User: A proline flanked by a glutamate and a tyrosine sits in a surface loop of SpaI, from Bacillus subtilis. How does this nanobody meet that site?

The target, SpaI: GSTMHFTDDNENDTSETMESLIDKGKLDQVVYDDQLYHLKEKVDEDKKGKVIGAIGQTFFVDGDGKRWSEEELKEPYISNNPDEIREKKPLRYGKVYSTNEDSDAKDEIIVEFNREYYRAVLIKNEKE

The starting nanobody: QVQLQESGGGLVQAGGSLRLSCAASGRIFSIKHMGWFRKAPGKEREFVAAIRWEDGRTYYADSVKGRFAFSRDNAKNTVYLQMNSLKPEDTAVYYCVAEVIELDEYGDEVIKEYWGQGTQVTVSS

Co-folded model of the target and the binder:
């Protein structure tokens, strides 16, 4: 039989989460509106259009790539090897914008990450 | 740019007591945790005690519960470790450690950890 799957608009949905992407070290991807986007280059503020939504989450990650939950951050945790884990930095995901060229297109969006703007391109499911 | 200075170590007979101090200085936005670790020759560095700054909750390794008491002086950014009923097994270099919040160039919170240089505690049998 055919390996091709007929799709509708929901077929591009992902079960992926921001937490899982971060845990896997895929910091060049984000989940927005149940779809996966590949973060590309930083862009100037004049490339963003209107606000279309938000990811609106901040995560903390250390130098080894471990994500620290809010509950974990409440407890004292200090590395047995301070040279490997010295700092937990935020991954701050903010608002999501359309591009200033096409406010209705969802193949390309602008994502605010750590107070900078990044072009993000939809990752579409592939036909087999 | 945070510095931690330990003091109070030394040589003591088994059963005796020592009081360690650790003062934090430098530019500190806020403290999340302060604590003590120790390193004995041939052993991995191990947790001894800590305090959660926001509510003062204290934590102790099982090996020191009931013998060691952690306290702080918020006004001086200083913590103390009262060590009673000392055993030869408590012999180690004791390190003060602090987990602090600093602000980056954008005003976002970054969590950093700092370590002191250590103070030797030797418990003779």
């Amino acid at each position: 039989g055919s390996t091709m799957h007929f799709t509708d608009d929901n077929e591009n949905d992902t079960s992926e989460t921001m937490e899982s992407l971060i845990d896997k070290g895929k910091l060049d991807q984000v989940v927005y509106d149940d779809q996966l986007y590949h973060l590309k280059e930083k862009v100037d503020e004049d490339k963003k259009g209107k606000v279309i939504g938000a990811i609106g989450q901040t995560f903390f990650v250390d130098g080894d790539g471990k994500r620290w939950s809010e509950e974990e951050l409440k407890e004292p945790y200090i590395s047995n090897n301070p040279d490997e884990i010295r700092e937990k930095k935020p991954l701050r995901y903010g608002k999501v914008y359309s591009t200033n060229e096409d406010s209705d297109a969802k193949d390309e969006i602008i994502v605010e990450f750590n107070r900078e703007y990044y072009r993000a391109v939809l990752i579409k499911n592939e036909k087999e | 740019q945070v510095q931690l200075q330990e003091s109070g170590g030394g040589l003591v007979q088994a059963g005796g007591s020592l009081r360690l101090s650790c003062a934090a200085s430098g530019r500190i936005f806020s403290i999340k945790h302060m604590g003590w670790f120790r390193k004995a020759p041939g052993k991995e560095r191990e947790f001894v005690a800590a305090i959660r700054w926001e509510d003062g909750r204290t934590y102790y390794a099982d090996s020191v519960k009931g013998r060691f008491a952690f306290s702080r002086d918020n006004a001086k950014n200083t913590v103390y470790l009262q060590m009673n009923s000392l055993k030869p097994e408590d012999t180690a270099v004791y390190y003060c450690v602090a987990e602090v919040i600093e602000l980056d160039e954008y005003g976002d919170e970054v969590i950093k950890e700092y370590w002191g240089q250590g103070t030797q505690v030797t418990v003779s049998s």

Expert: All structures and outcomes here come from computational prediction, with no binding measured in an experiment. Numbering runs sequentially along each chain, not by an antibody scheme.

The nanobody's CDR1 and CDR2 loops gather around that proline, SpaI's P76. Its framework covers target I78 and P82, while CDR3 reaches the target's basic K88, R92 and R115.

User: What happens with E105D and V110Y in the nanobody's CDR3?

Expert: E105 has no lasting contact, and V110 rests against target E87. The pair is predicted to destabilize the complex and is dropped. No reliable pose emerges, so contacts cannot explain why.

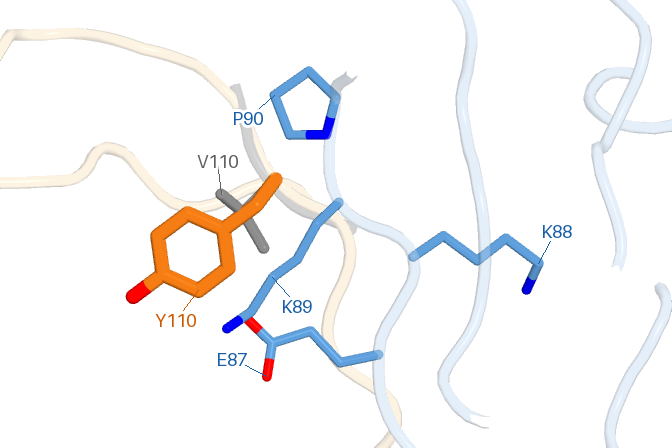
V110Y overlaid on the earlier pose near target E87 and K88, with the old side chain gray, the new one orange and target residues blue. These views use one predicted model apiece and draw its polar contacts as dashes; the text counts only contacts that most of the models share.

User: What about K32V with D108W?

Expert: K32, in CDR1, hydrogen-bonds to the backbone of target L73, and D108, in CDR3, forms salt bridges with target R92 and R115. The modelled interface deteriorates. V32 only grazes L73, and W108 lies against target N114. Losing an acid beside two arginines is a plausible cost, though either substitution could be responsible.

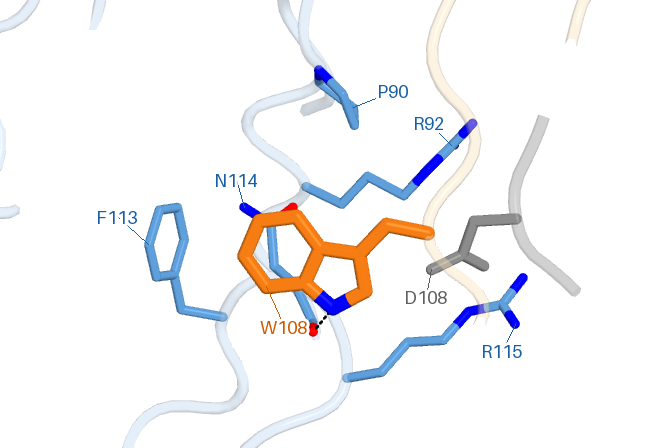
D108W beside target R92, N114 and R115.

User: And E113N alone?

Expert: E113, in CDR3, shares a backbone hydrogen bond with target R86. The prediction is essentially unchanged, so the starting design stays. N113 leans on target I85 instead, perhaps an even trade.

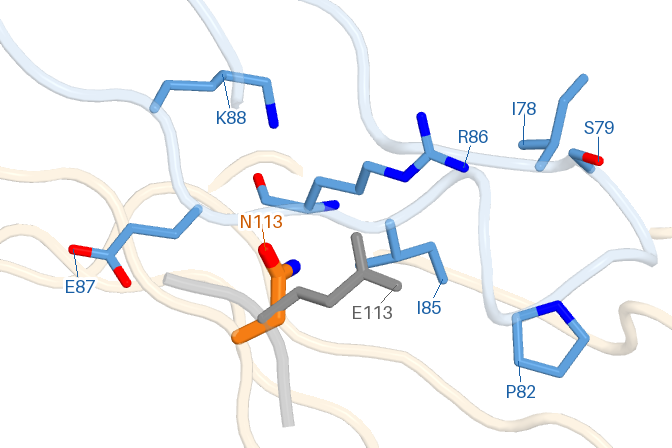
E113N near target I85 and R86.

User: How do Y59F and I111V fare?

Expert: Y59, in CDR2, hydrogen-bonds to target E75 and touches P76. I111, in CDR3, contacts target F60 and K88. This mutant is expected to hurt badly, and it cannot be placed with confidence. Removing a bonding hydroxyl and trimming a hydrophobic contact may both contribute.

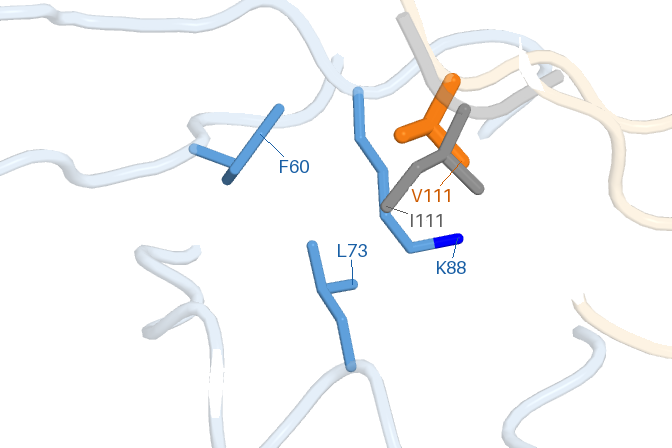
I111V among target F60, L73 and K88.

User: Suppose Y59F comes with E113R?

Expert: The original residues bond to target E75 and the R86 backbone, respectively. The modelled interface deteriorates sharply, leaving no dependable pose. The missing hydroxyl is again a suspect, but arginine near target K88 could also be unfavorable.

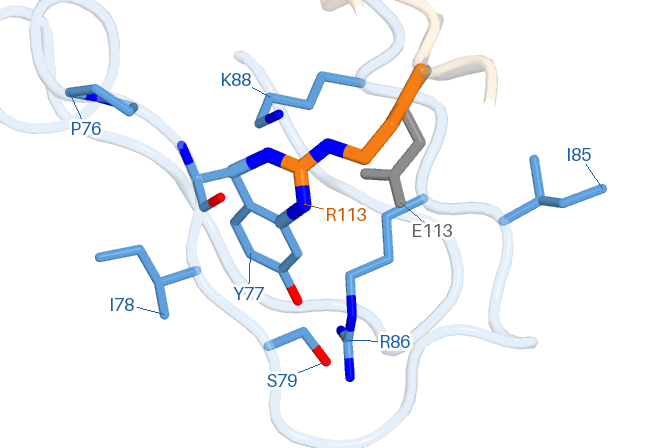
E113R near target I85, R86 and K88.

User: What does V97I do together with E113N?

Expert: V97, at the base of CDR3, touches target I78, while E113 bonds to the target's R86 backbone. The pair is predicted to stabilize the complex and becomes the best design so far. Both new side chains meet target I85, and the nanobody's F47 replaces F37 against I78. Since E113N alone is neutral, the larger hydrophobic residue at 97 probably drives the gain, possibly with support from N113.

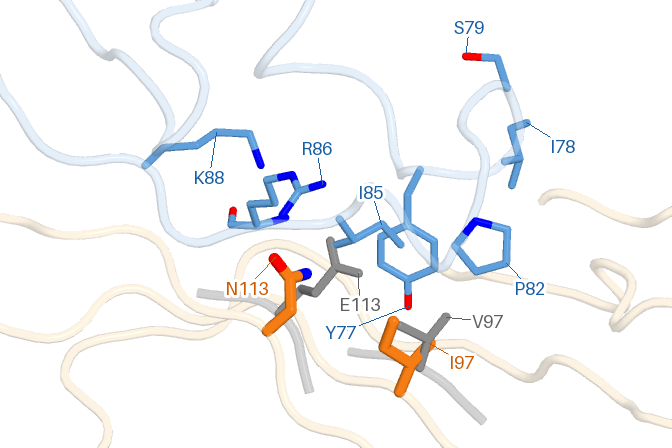
V97I and E113N with target I78, I85 and R86.

User: From there, what about K32Y and I97V?

Expert: K32 bonds to the backbone of target L73, and I97 contacts target I85. The mutant is predicted to destabilize the complex severely and has no trustworthy pose. Reverting 97 merely recreates the neutral E113N mutant, so the bulky ring at 32 probably accounts for the further damage.

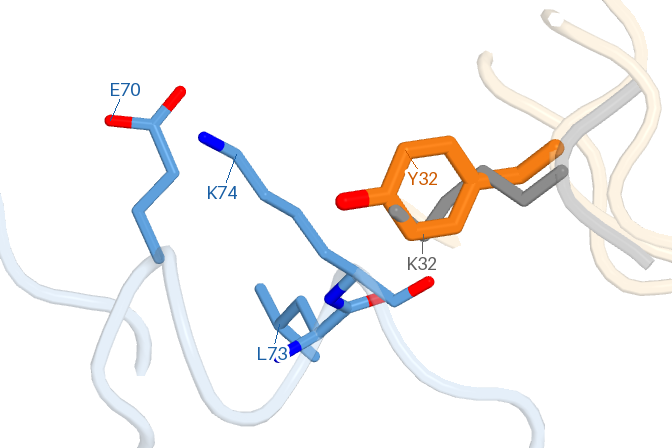
K32Y near target E70, L73 and K74.

User: And E99W with N113I?

Expert: In CDR3, E99 forms a salt bridge with target K88, and N113 touches target I85. These substitutions are expected to hurt greatly. The pose is too uncertain to read, but tryptophan cannot replace that charge pair, which may be part of the cause.

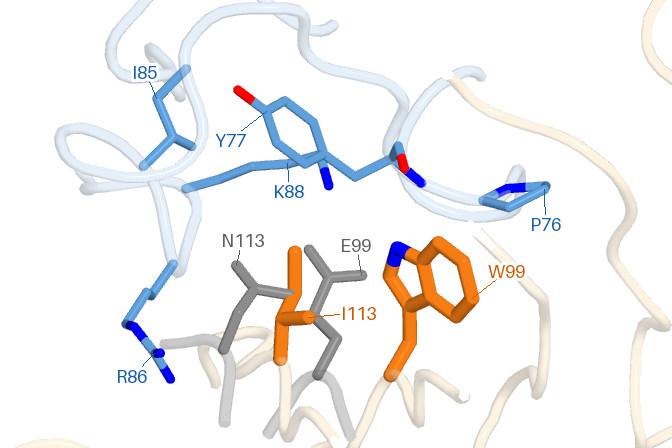
E99W and N113I near target Y77, I85 and K88.

User: What does Y59L do on its own?

Expert: Y59 now bonds to target E75 and lies across P76 and I78. The modelled interface deteriorates. Leucine retains only the I78 contact, suggesting that hydrophobicity alone cannot stand in for tyrosine's ring and hydroxyl.

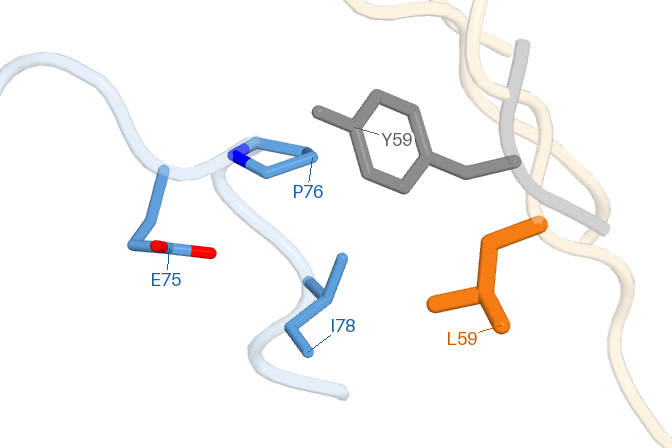
Y59L beside target E75, P76 and I78.

User: How about A50I with Y59F?

Expert: Both CDR2 residues touch target P76, with Y59 also reaching E75 and I78. The pair is expected to hurt. Both replacements still meet P76, but F59 loses the other partners. The absent hydrogen bond fits the earlier results, although crowding from I50 remains possible.

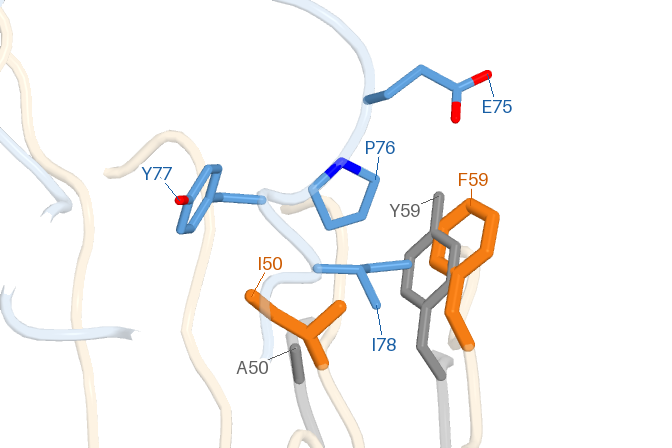
A50I and Y59F around target E75, P76 and I78.

User: What comes of R52K and I111F?

Expert: R52, in CDR2, pairs with target E75, while I111 sits among target F60, L73 and K88. This mutant is predicted to destabilize the complex. The replacements keep those partners, so the contacts explain little, though the nanobody's K32 loses its bond to L73.

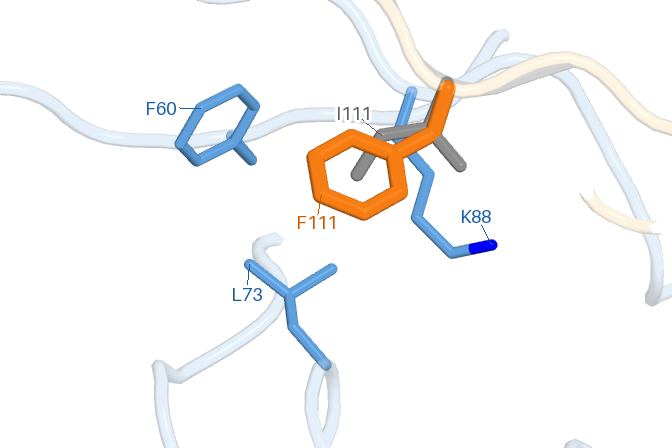
I111F among target F60, L73 and K88.

User: And K32L with E109R?

Expert: K32 bonds to the backbone of target L73, and E109, in CDR3, only brushes target F60 and P90. The modelled interface improves, making this the best design so far. L32 nestles against L73. R109 contacts F60, forms a salt bridge with target E70 and makes a backbone hydrogen bond to target R92. The nanobody's E54 also pairs with target K74. Better charge matching and leucine's hydrophobic fit may both contribute, but their shares cannot be separated.

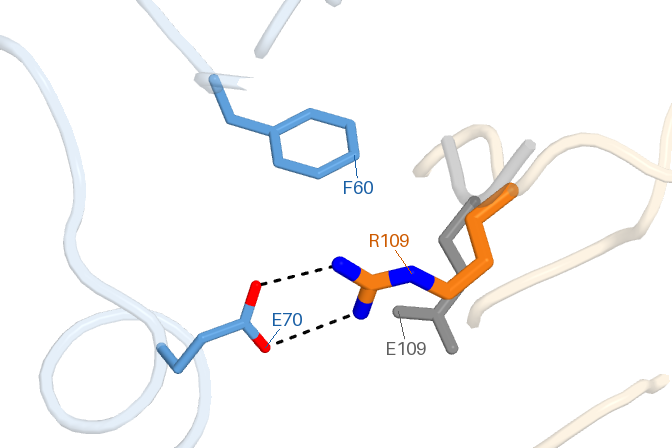
E109R near target F60 and E70, with the earlier binder overlaid on the new pose.

User: What does D104G do to that design?

Expert: D104, in CDR3, forms a salt bridge with target R92. The substitution is predicted to destabilize the complex strongly. Glycine makes no lasting contact, and the nanobody's R109 loses its backbone bond to R92. The aspartate probably anchors the loop, which glycine may also make more flexible.

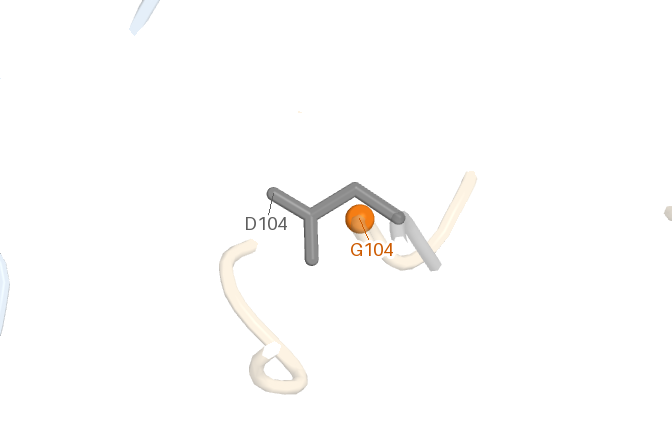
D104G, with the earlier binder overlaid on the new pose and no target residue close enough to draw.

User: What about V110D?

Expert: V110 by now only skims target R92. The substitution is expected to help and is carried forward. D110 forms a salt bridge with R92, while the nanobody's D108 gives up its own bridge there and D104 gains one with target R115. An extra acid seems to suit this pair of arginines.

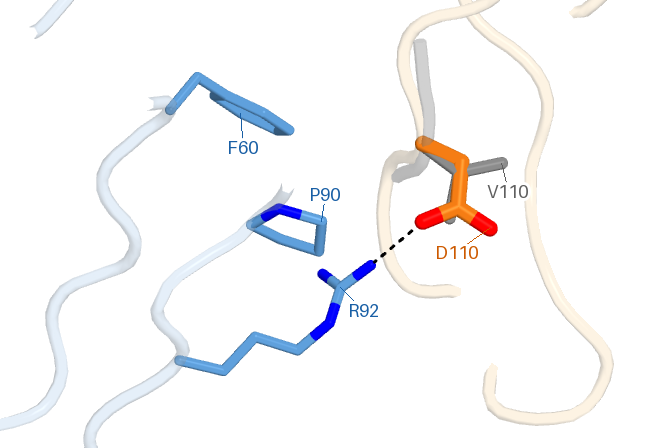
V110D beside target F60, P90 and R92.

User: How does Y59N fare?

Expert: Y59 still bonds to target E75 and covers P76 and I78. The modelled interface deteriorates. Asparagine makes only glancing contact with target Y77. Although polar, it is probably too short to do tyrosine's job.

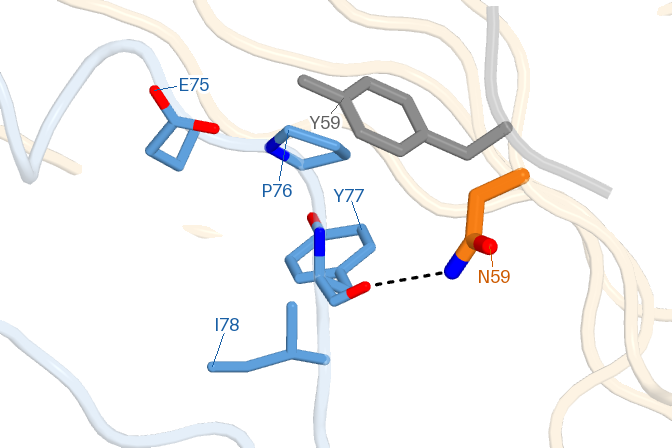
Y59N near target E75, P76, Y77 and I78.

User: And E54W together with D108E?

Expert: E54, in CDR2, pairs with target K74. D108 touches target R92 and forms a salt bridge with R115. The combination is expected to hurt. W54 still touches K74 but without the charge pair, E108 bridges both arginines, and the nanobody's L32 leaves target L73. The lost attraction to K74 is a likely cost.

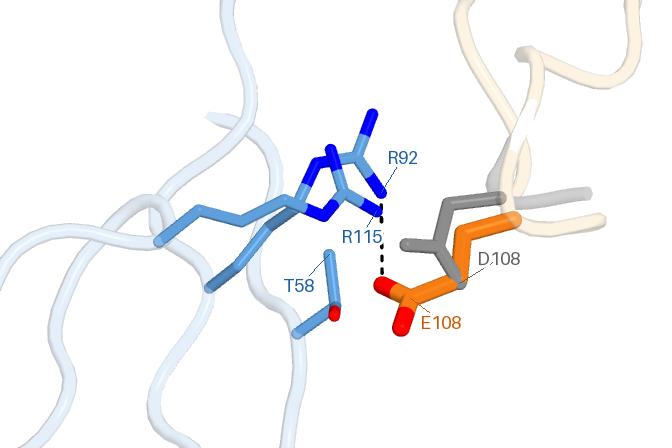
D108E near target T58, R92 and R115.

User: What does D108E do alone?

Expert: D108 again starts against target R92 and R115. The modelled interface holds about level, so aspartate stays. Glutamate bridges both arginines, suggesting that either acid serves and that E54W is behind the previous setback.

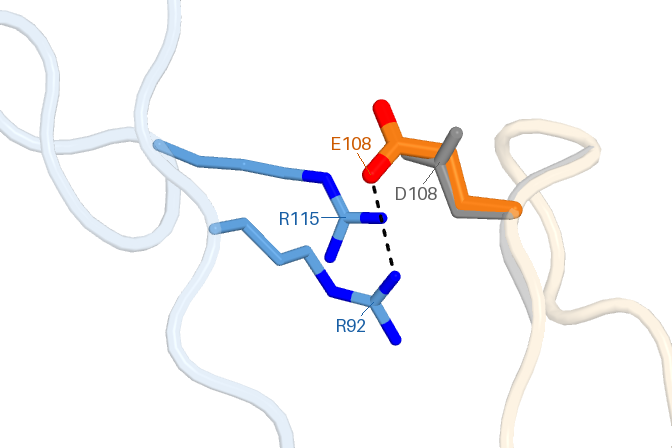
D108E beside target R92 and R115.

User: Which design comes out best overall?

Expert: It carries K32L, V97I, E109R, V110D and E113N. Its modelled interface is confidently placed and far better than the starting one.

Its sequence: QVQLQESGGGLVQAGGSLRLSCAASGRIFSILHMGWFRKAPGKEREFVAAIRWEDGRTYYADSVKGRFAFSRDNAKNTVYLQMNSLKPEDTAVYYCIAEVIELDEYGDRDIKNYWGQGTQVTVSS

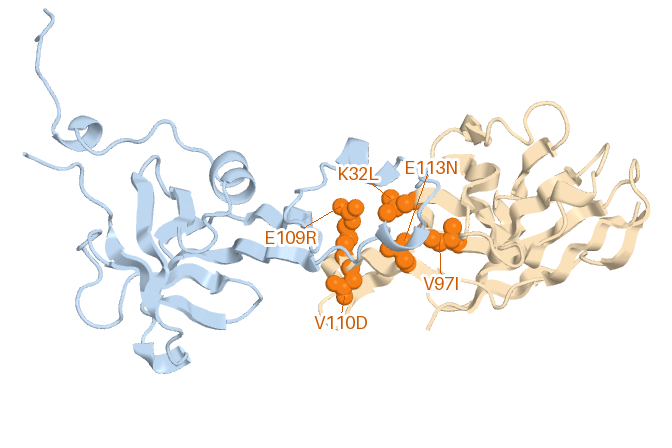
The whole final complex, with SpaI pale blue, the nanobody pale orange and side chains that differ from the start as orange spheres.

User: What does SpaI want from a binder?

Expert: The predictions favor matched charges around a hydrophobic middle. Binder acids at 104, 108 and 110 face target R92 and R115, with the clearest support for D104 and D110. The binder's E54 and E99 pair with target K74 and K88, while its R52 and R109 pair with target E75 and E70.

Tyrosine is favored at binder position 59, where it bonds to target E75 while covering P76 and I78. Aliphatic side chains suit the other patches: binder L32 on target L73, I97 on target I85, and I111 on target F60 and L73. Framework aromatics F37, F47 and W115 complete the cover over target I78, P82 and I85.

The predictions argue against replacing the binder's Y59, putting glycine at 104, or placing large rings at 32 and 54. Tryptophan at 99 or 108, tyrosine at 110 and resizing I111 also look unfavorable, though that evidence comes only from paired substitutions.